Side-chain swaps in a minibinder against a bacterial nucleoside triphosphate pyrophosphatase

The binder covers a surface of helices and loops on a bacterial nucleoside triphosphate pyrophosphatase, where phenylalanines lie among many acidic and basic side chains. Every structure and binding outcome here comes from computation, not experiment.

Target sequence: MDLVLASGSNARADMLTNAGVTFTICPADIDERAVEQNYLETGGAVEKLSALLAIEKAREVAKTYPDYLVIGSDQILECNGQKFDKAFDKEDAKDKLRFLKGKTHKLISGVAIVQNGEVLWQAQQEALLTMHDFDDEFLERYCAAAGDALTKSVGAYQLESAGIHLFEKIEGDYFTILGMPLLKLLKYLRDEQGLSL

Starting binder, 90 residues: MSEAEKKVIYRLIQQSKSRSLLYKVFKILLKRAGITKRISRDEEEEALSYLYGLAKEQQESKDELIEFFKSYKGKEEELADYLEELIKRR

Here is the predicted structure of the unmutated complex.
């Protein structure tokens, strides 16, 4: 099986590696911001954006690897209809966390398989994450502990690290939260593409 | 929705637009520098944060910074010129 991950995400690569999957990494070179802006400005549903971007990333990489099964993936954070971007700096991260505290937000992870320019399969899965209503003293301690996650992860957290302390309730699949609906992807590869360990 | 929440949402939307603008400016600056190699996601994000910080240093407040970026909507080449000038002064 010739498999390419169209993502530069360490978390997504680690998920596949730890599952014993053999693959090549080829991050997509697309203007994600332009795709997103056009989609939203024409009335696209925020909840479908990750699926769209997963497909577009996989299509781009499939130009280089047409005969491979190309995995595209994307994740968005949505709260009260608002999509969240990564923070520019610590102060921007604090502003985002002050908005998210005491609320439930969604992490929506999309995945797609493209081969020979055709979308063979796609899936999307969401998780609901509720932050407790922490005060500024807690926020300062969290920011000191979180380090690079403040700017390198959407939502200013990594659940597998100090970010777990932000949450009162988590509903959904752990891999979906980390960036990819891995169980659905592995089921497809196993059932339809002959993946075996 | 309170007026304070509306202001926070507005700022979040404007920061997203500023990030999109700076990404386009970064691509212009790479082209001007003759850099054709692939830039890692981490390097890209470091570059965007650096460019954001340059602009932020020139503004008195977050609201002024928002208006600064709005004034460059559709003017990516001009913003690239401005930021290159700031880089040269350092």
């Amino acid at each position: 099986m010739d498999l390419v991950l169209a993502s530069g995400s360490n978390a997504r690569a680690d998920m596949l590696t730890n599952a014993g999957v053999t693959f090549t990494i080829c991050p997509a070179d697309i203007d994600e911001r332009a795709v997103e802006q056009n989609y939203l400005e024409t009335g696209g549903a925020v909840e479908k954006l990750s699926a769209l971007l997963a497909i577009e990333k996989a299509r781009e990489v499939a130009k280089t690897y047409p005969d491979y099964l190309v995995i595209g993936s994307d994740q968005i954070l949505e709260c009260n209809g608002q999509k969240f971007d990564k923070a520019f700096d610590k102060e921007d991260a604090k502003d985002k966390l002050r908005f998210l505290k005491g609320k439930t937000h969604k992490l929506i992870s999309g995945v797609a398989i493209v081969q020979n320019g055709e979308v063979l399969w796609q899936a999307q899965q969401e998780a609901l994450l509720t932050m407790h209503d922490f005060d500024d003293e807690f926020l300062e301690r969290y920011c000191a502990a979180a380090g690079d996650a403040l700017t390198k992860s959407v939502g200013a957290y990594q659940l597998e690290s100090a970010g777990i302390h932000l949450f009162e309730k988590i509903e959904g699949d752990y891999f979906t939260i980390l960036g990819m609906p891995l169980l659905k992807l592995l089921k497809y590869l196993r059932d339809e593409q002959g993946l075996s360990l | 929705m309170s007026e304070a929440e509306k202001k926070v949402i507005y700022r979040l939307i404007q920061q997203s637009k500023s990030r999109s603008l700076l990404y386009k400016v970064f691509k212009i600056l790479l082209k001007r520098a003759g850099i054709t190699k692939r830039i890692s996601r981490d390097e890209e994000e470091e570059a965007l944060s650096y460019l954001y910080g340059l602009a932020k240093e020139q503004q008195e407040s977050k609201d002024e910074l928002i208006e600064f970026f709005k004034s460059y909507k559709g003017k990516e080449e001009e913003l690239a010129d401005y930021l290159e000038e700031l880089i040269k002064r350092r």

Each candidate makes one or more swaps in the best design so far and is compared with it. Target residues are identified as such; all others belong to the binder.

1. Predicted binding after S16K is far weaker. S16, on helix 1, only grazes target D85, and the lysine variant cannot be placed reliably. A long side chain may not fit here, even with an acid nearby. Serine stays.

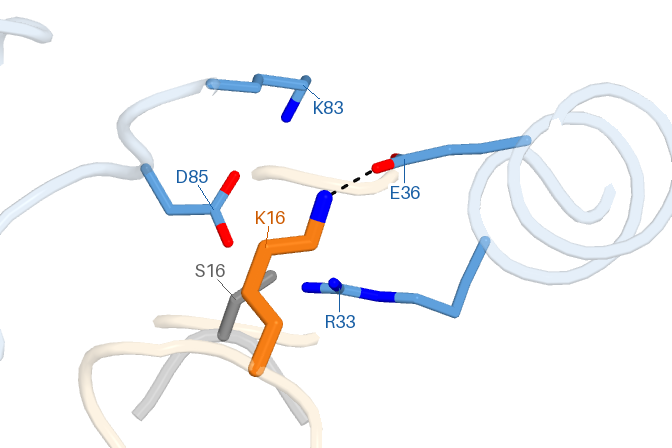
S16K near target R33, E36, K83 and D85, with the old side chain gray, the new one orange and target residues blue. The close-ups each come from a single predicted structure, whose polar contacts are dashed; the description keeps to bonds found in a majority of the models.

2. For R38K, the model expects binding to fall sharply. Loop residue R38 lightly touches target D29, whereas lysine leaves the binder's placement uncertain. Both are positive, so shape may matter more than charge, though such a faint contact explains little. Arginine stays.

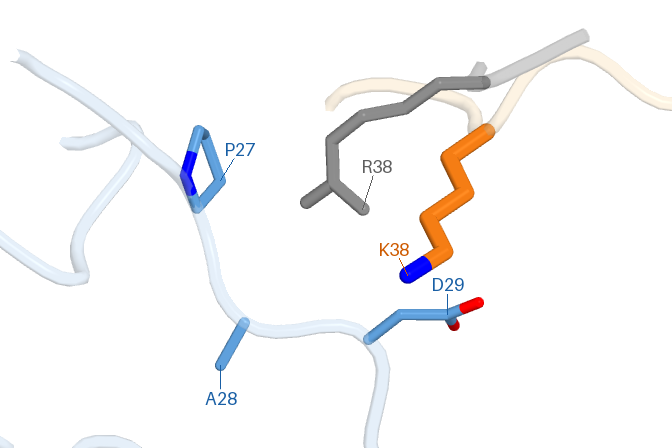
R38K, overlaid on the earlier pose, near target P27, A28 and D29.

3. With I13Q in place, the target is predicted to be engaged better, and the swap carries forward. Both side chains merely brush target Q82 from helix 1, while Y23 gains packing against target D31. An amide may suit this polar edge better than a hydrocarbon does.

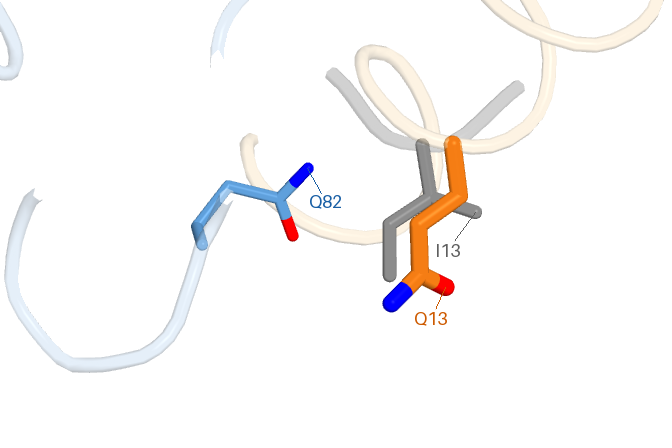
I13Q beside target Q82.

4. Put simply, S18I is expected to leave the binder sticking about as before. On helix 1, serine's glancing contact with target F88 becomes hydrophobic packing, and K62 gains a salt bridge to target D92. These additions bring no clear benefit, so the candidate is set aside.

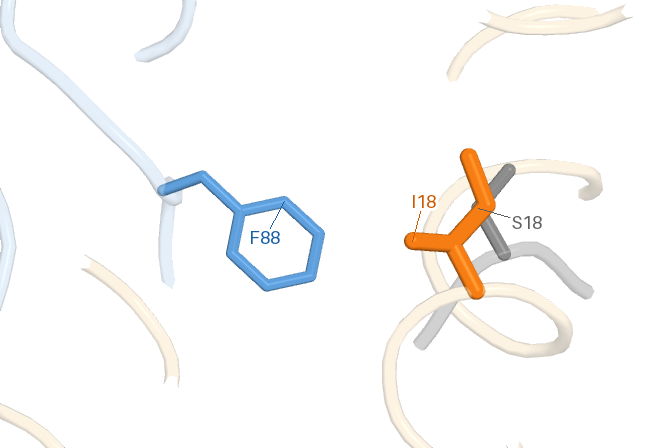
S18I beside target F88.

5. Modelled binding after L12V is far stronger, and valine carries forward. Leucine, on helix 1, rests against target Q82, F84 and K96; valine keeps the first two and trades the last for target D95 and F99. V8 also reaches target R98. The shorter side chain may let the helix settle more comfortably against the aromatic patch.

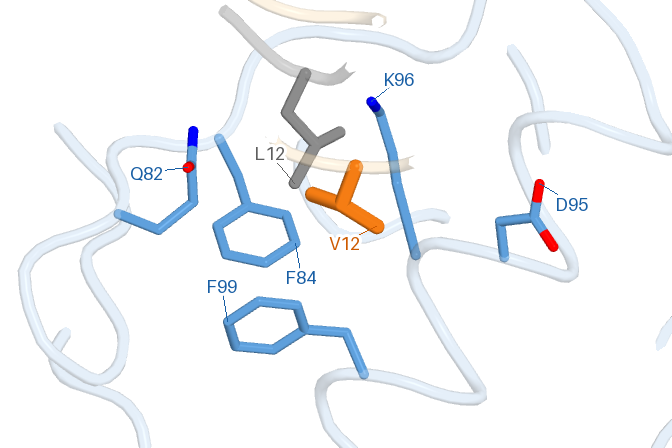
L12V among target Q82, F84, D95, K96 and F99.

6. For D42K, the model expects binding to fall. D42, on helix 2, just reaches target K86, while lysine finds no lasting partner. Putting a positive charge near another is plausibly unfavorable, despite a new hydrogen bond from Y52 to target D92. Aspartate stays.

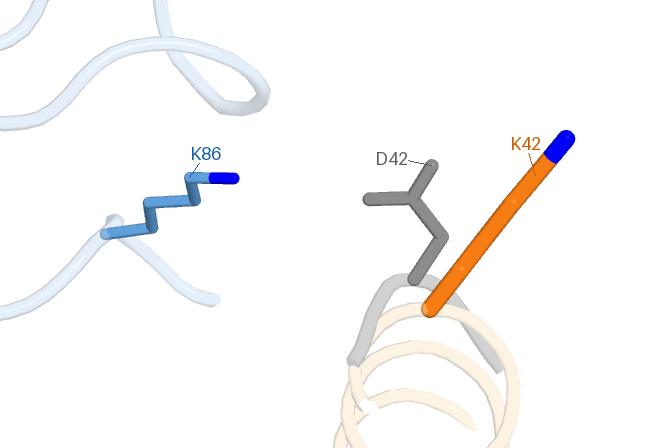
D42K beside target K86.

7. With R19W+L22K+Y23V+K24N in place, predicted engagement is far worse, and the set is dropped. These helix 1 positions had covered a broad area: R19 and L22 lay against target F88, Y23 hydrogen-bonded to target D31, and K24 paired with target E41. The variant has no dependable pose, and no single swap can be blamed.

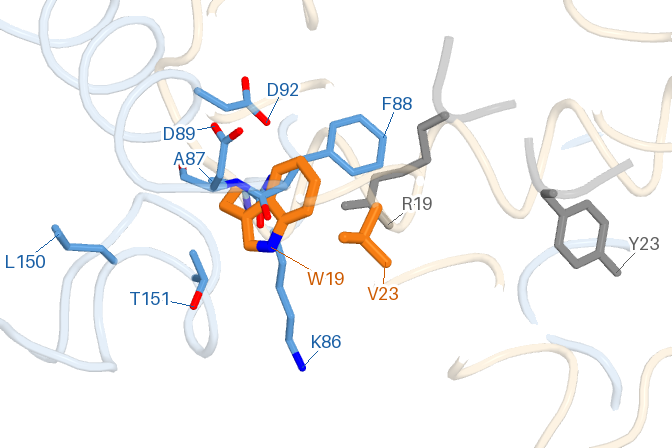
R19W and Y23V, overlaid on the earlier pose, with target K86, A87, F88, D89 and D92.

8. I9V+Y23E+R38L+K62N is predicted to leave the binder sticking about as tightly, and is not kept. V9 still meets target F99, but E23 loses the hydrogen bond to target D31, and N62 the salt bridge to target D95. L38 gives up arginine's polar bonds to target D29 yet still lies against target D29 and I30, suggesting that charge is dispensable there in this combination.

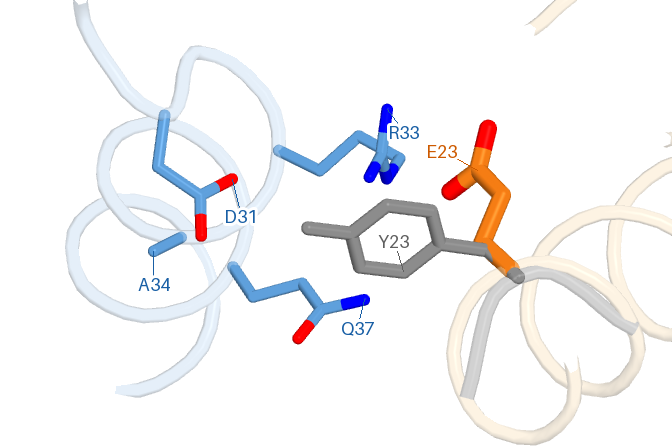
Y23E near target D31, R33, A34 and Q37.

9. Computed binding after R19M is far weaker, so the candidate is dropped. Arginine lies against target D85 and F88 and hydrogen-bonds to the backbone of target K86; methionine meets only target R33. The binder shifts, and V12 loses target D95 and F99. In this background, arginine seems to steady the pose despite the like charge of target R33.

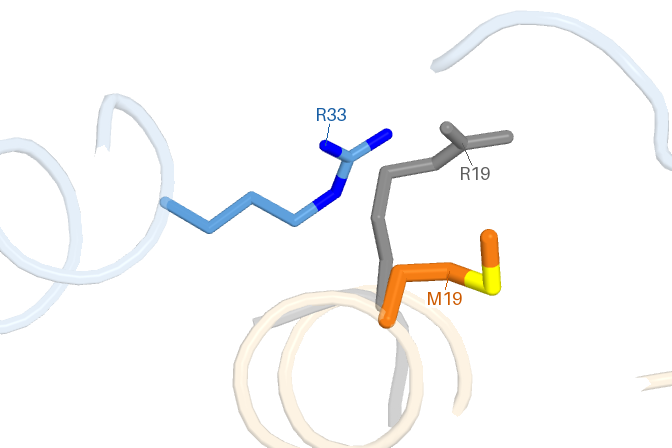
R19M beside target R33, with the old binder overlaid on the new pose.

10. For S16M+R19Q+R41N+Y52Q, the model expects binding to fall steeply, and none is kept. Previously, R19 and Y52 pressed on target F88 and R41 paired with target E32; now no trustworthy arrangement emerges. Lost contacts or added bulk at position 16 could be responsible.

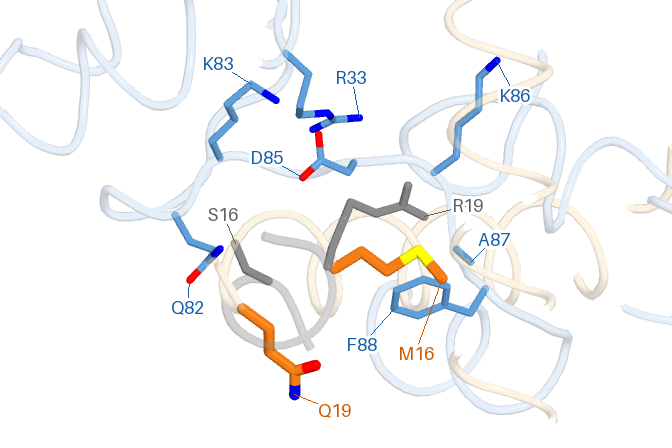
R19Q and S16M, overlaid on the earlier pose, near target R33, Q82, K83, D85, K86 and F88.

11. With I9K+V12L+R38K+Y52F in place, modelled engagement is far worse, and the set is discarded. K9 and F52 retain contact with target F99 and F88 respectively, L12 again meets target K96, and K38 keeps only its packing against target D29. The earlier single swaps make positions 12 and 38 likely contributors.

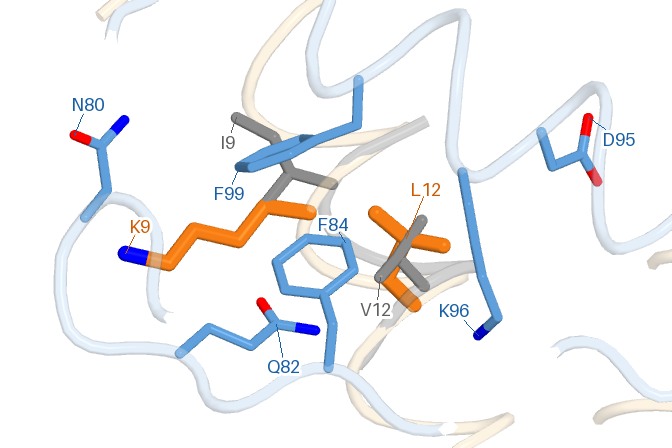
V12L and I9K near target Q82, F84, D95, K96 and F99.

12. Put simply, S18I+R19M+E45D+K70M makes the binder stick more tightly in the prediction, and all four carry forward. I18 and M19 both lie against target F88. On helix 2, D45 keeps glutamate's salt bridge to target R33 and, along with D42, gains one to target K86. Position 70, on helix 3, makes no lasting contact either way. Since S18I alone was neutral and R19M alone very costly, the swaps probably depend on their neighbors.

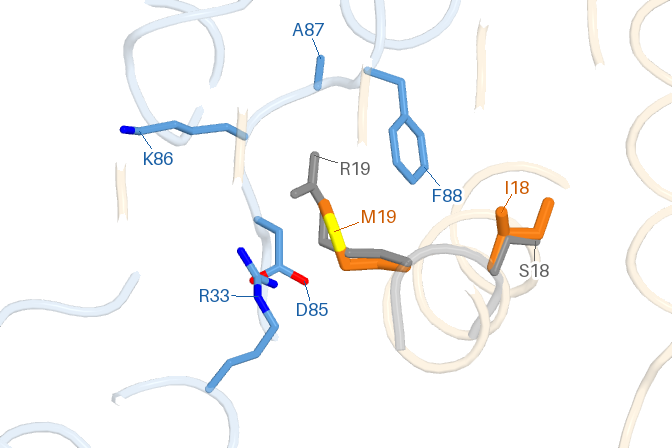
R19M and S18I among target R33, D85, K86, A87 and F88.

13. Predicted binding after Y23T+K24N+E44P+Y52W is far weaker, and the set is dropped. T23 loses tyrosine's hydrogen bond and broad packing, while N24 and P44 lose salt bridges to target E41 and R33 respectively. Proline may also distort helix 2. Although W52 adds a hydrogen bond to target D89, the binder shifts and V12 leaves target D95 and F99.

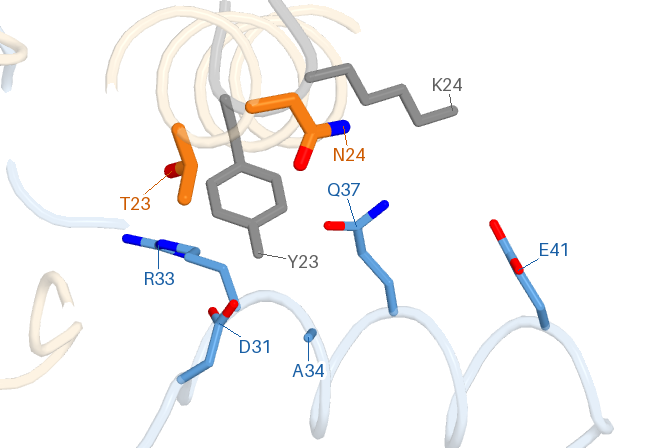
Y23T and K24N near target D31, R33, A34, Q37 and E41.

14. For I18L+Y23T+R41H+L48F, the model expects binding to fall a long way, so none is retained. L18 still meets target F88, and F48 now reaches it too. However, T23 keeps only target R33, and H41 exchanges salt bridges with target E32 and E36 for a hydrogen bond and packing with the former. Extra aromatic contact apparently cannot offset these losses.

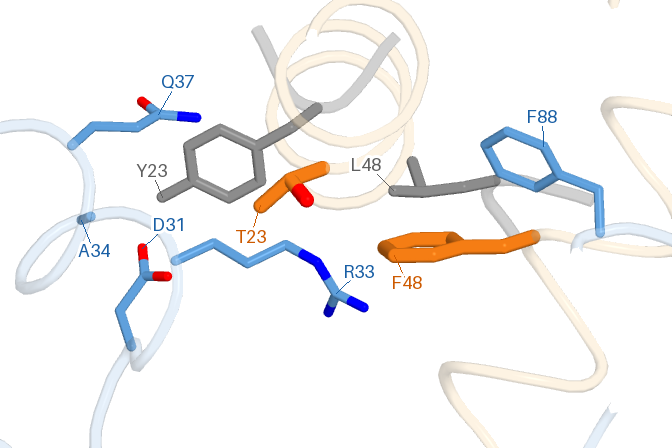
Y23T and L48F with target D31, R33, A34, Q37 and F88.

15. With Q13N in place, the target is predicted to be engaged about as well as by the best design so far. The shorter amide turns a faint contact with target Q82 into a hydrogen bond, but V12 stops packing against that residue. The effects may cancel, and glutamine stays.

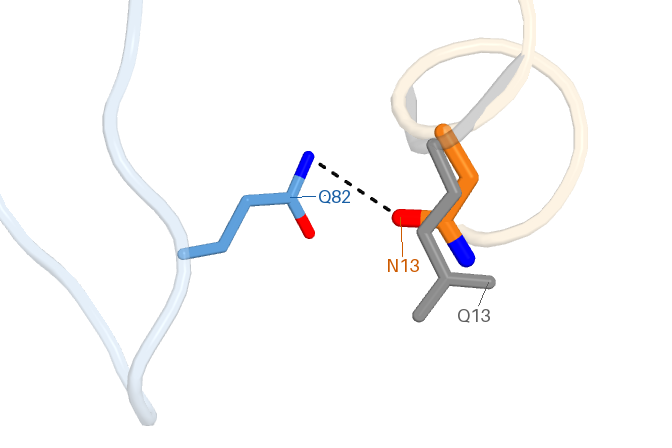
Q13N beside target Q82.

16. Y52I is expected to make the binder stick far less tightly. Isoleucine, like tyrosine, reaches target F88 from helix 2, but I18 and L22 both lose that ring. The broad, flat tyrosine may organize the whole hydrophobic cluster, and it stays.

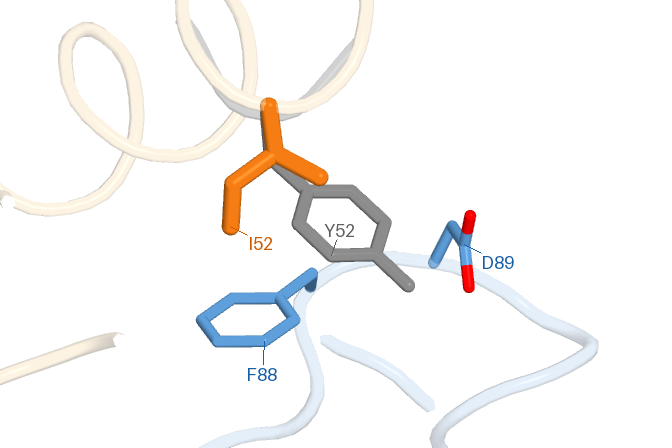
Y52I near target F88 and D89.

17. Computed binding after S20N is about the same. On helix 1, serine skims target Q37 and asparagine hydrogen-bonds to it. Such a bond may do little more than replace one with water. Serine stays.

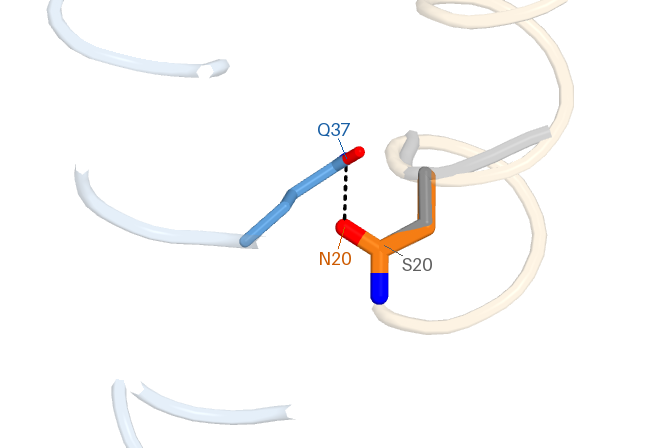
S20N beside target Q37.

The best design overall is candidate 12, which differs from the start by L12V+I13Q+S18I+R19M+E45D+K70M. It has a confidently modelled interface and is predicted to bind far better than the start.

Final sequence: MSEAEKKVIYRVQQQSKIMSLLYKVFKILLKRAGITKRISRDEEDEALSYLYGLAKEQQESKDELIEFFMSYKGKEEELADYLEELIKRR

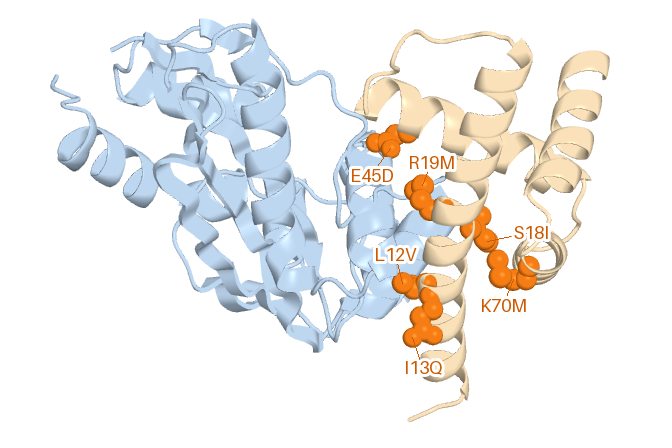
The whole final complex, with the target pale blue, the binder pale orange and side chains that differ from the start as orange spheres.

The predictions favor hydrophobic cover for two aromatic patches. Target F84 and F99 take a compact valine at binder position 12, supported by V8 and I9, with a polar amide at 13. Target F88 is surrounded by I18, M19, L22 and the aromatic Y52. Methionine at 19 is favored only with its accompanying swaps; without them, arginine does far better.

Around these patches, the predictions favor complementary polar groups: Y23 against target D31, R41 toward target E32 and E36, and acids at 42 and 45 facing target K86. Arginine suits position 38 beside target D29, although leucine is tolerated in one combination. Extra hydrogen bonds from positions 13 and 20 add little. The changes to avoid are lysine at 16, 38 or 42, leucine at 12 and isoleucine at 52. Threonine at 23, proline at 44 and replacing R41 also look unfavorable, though that evidence comes only from combined swaps.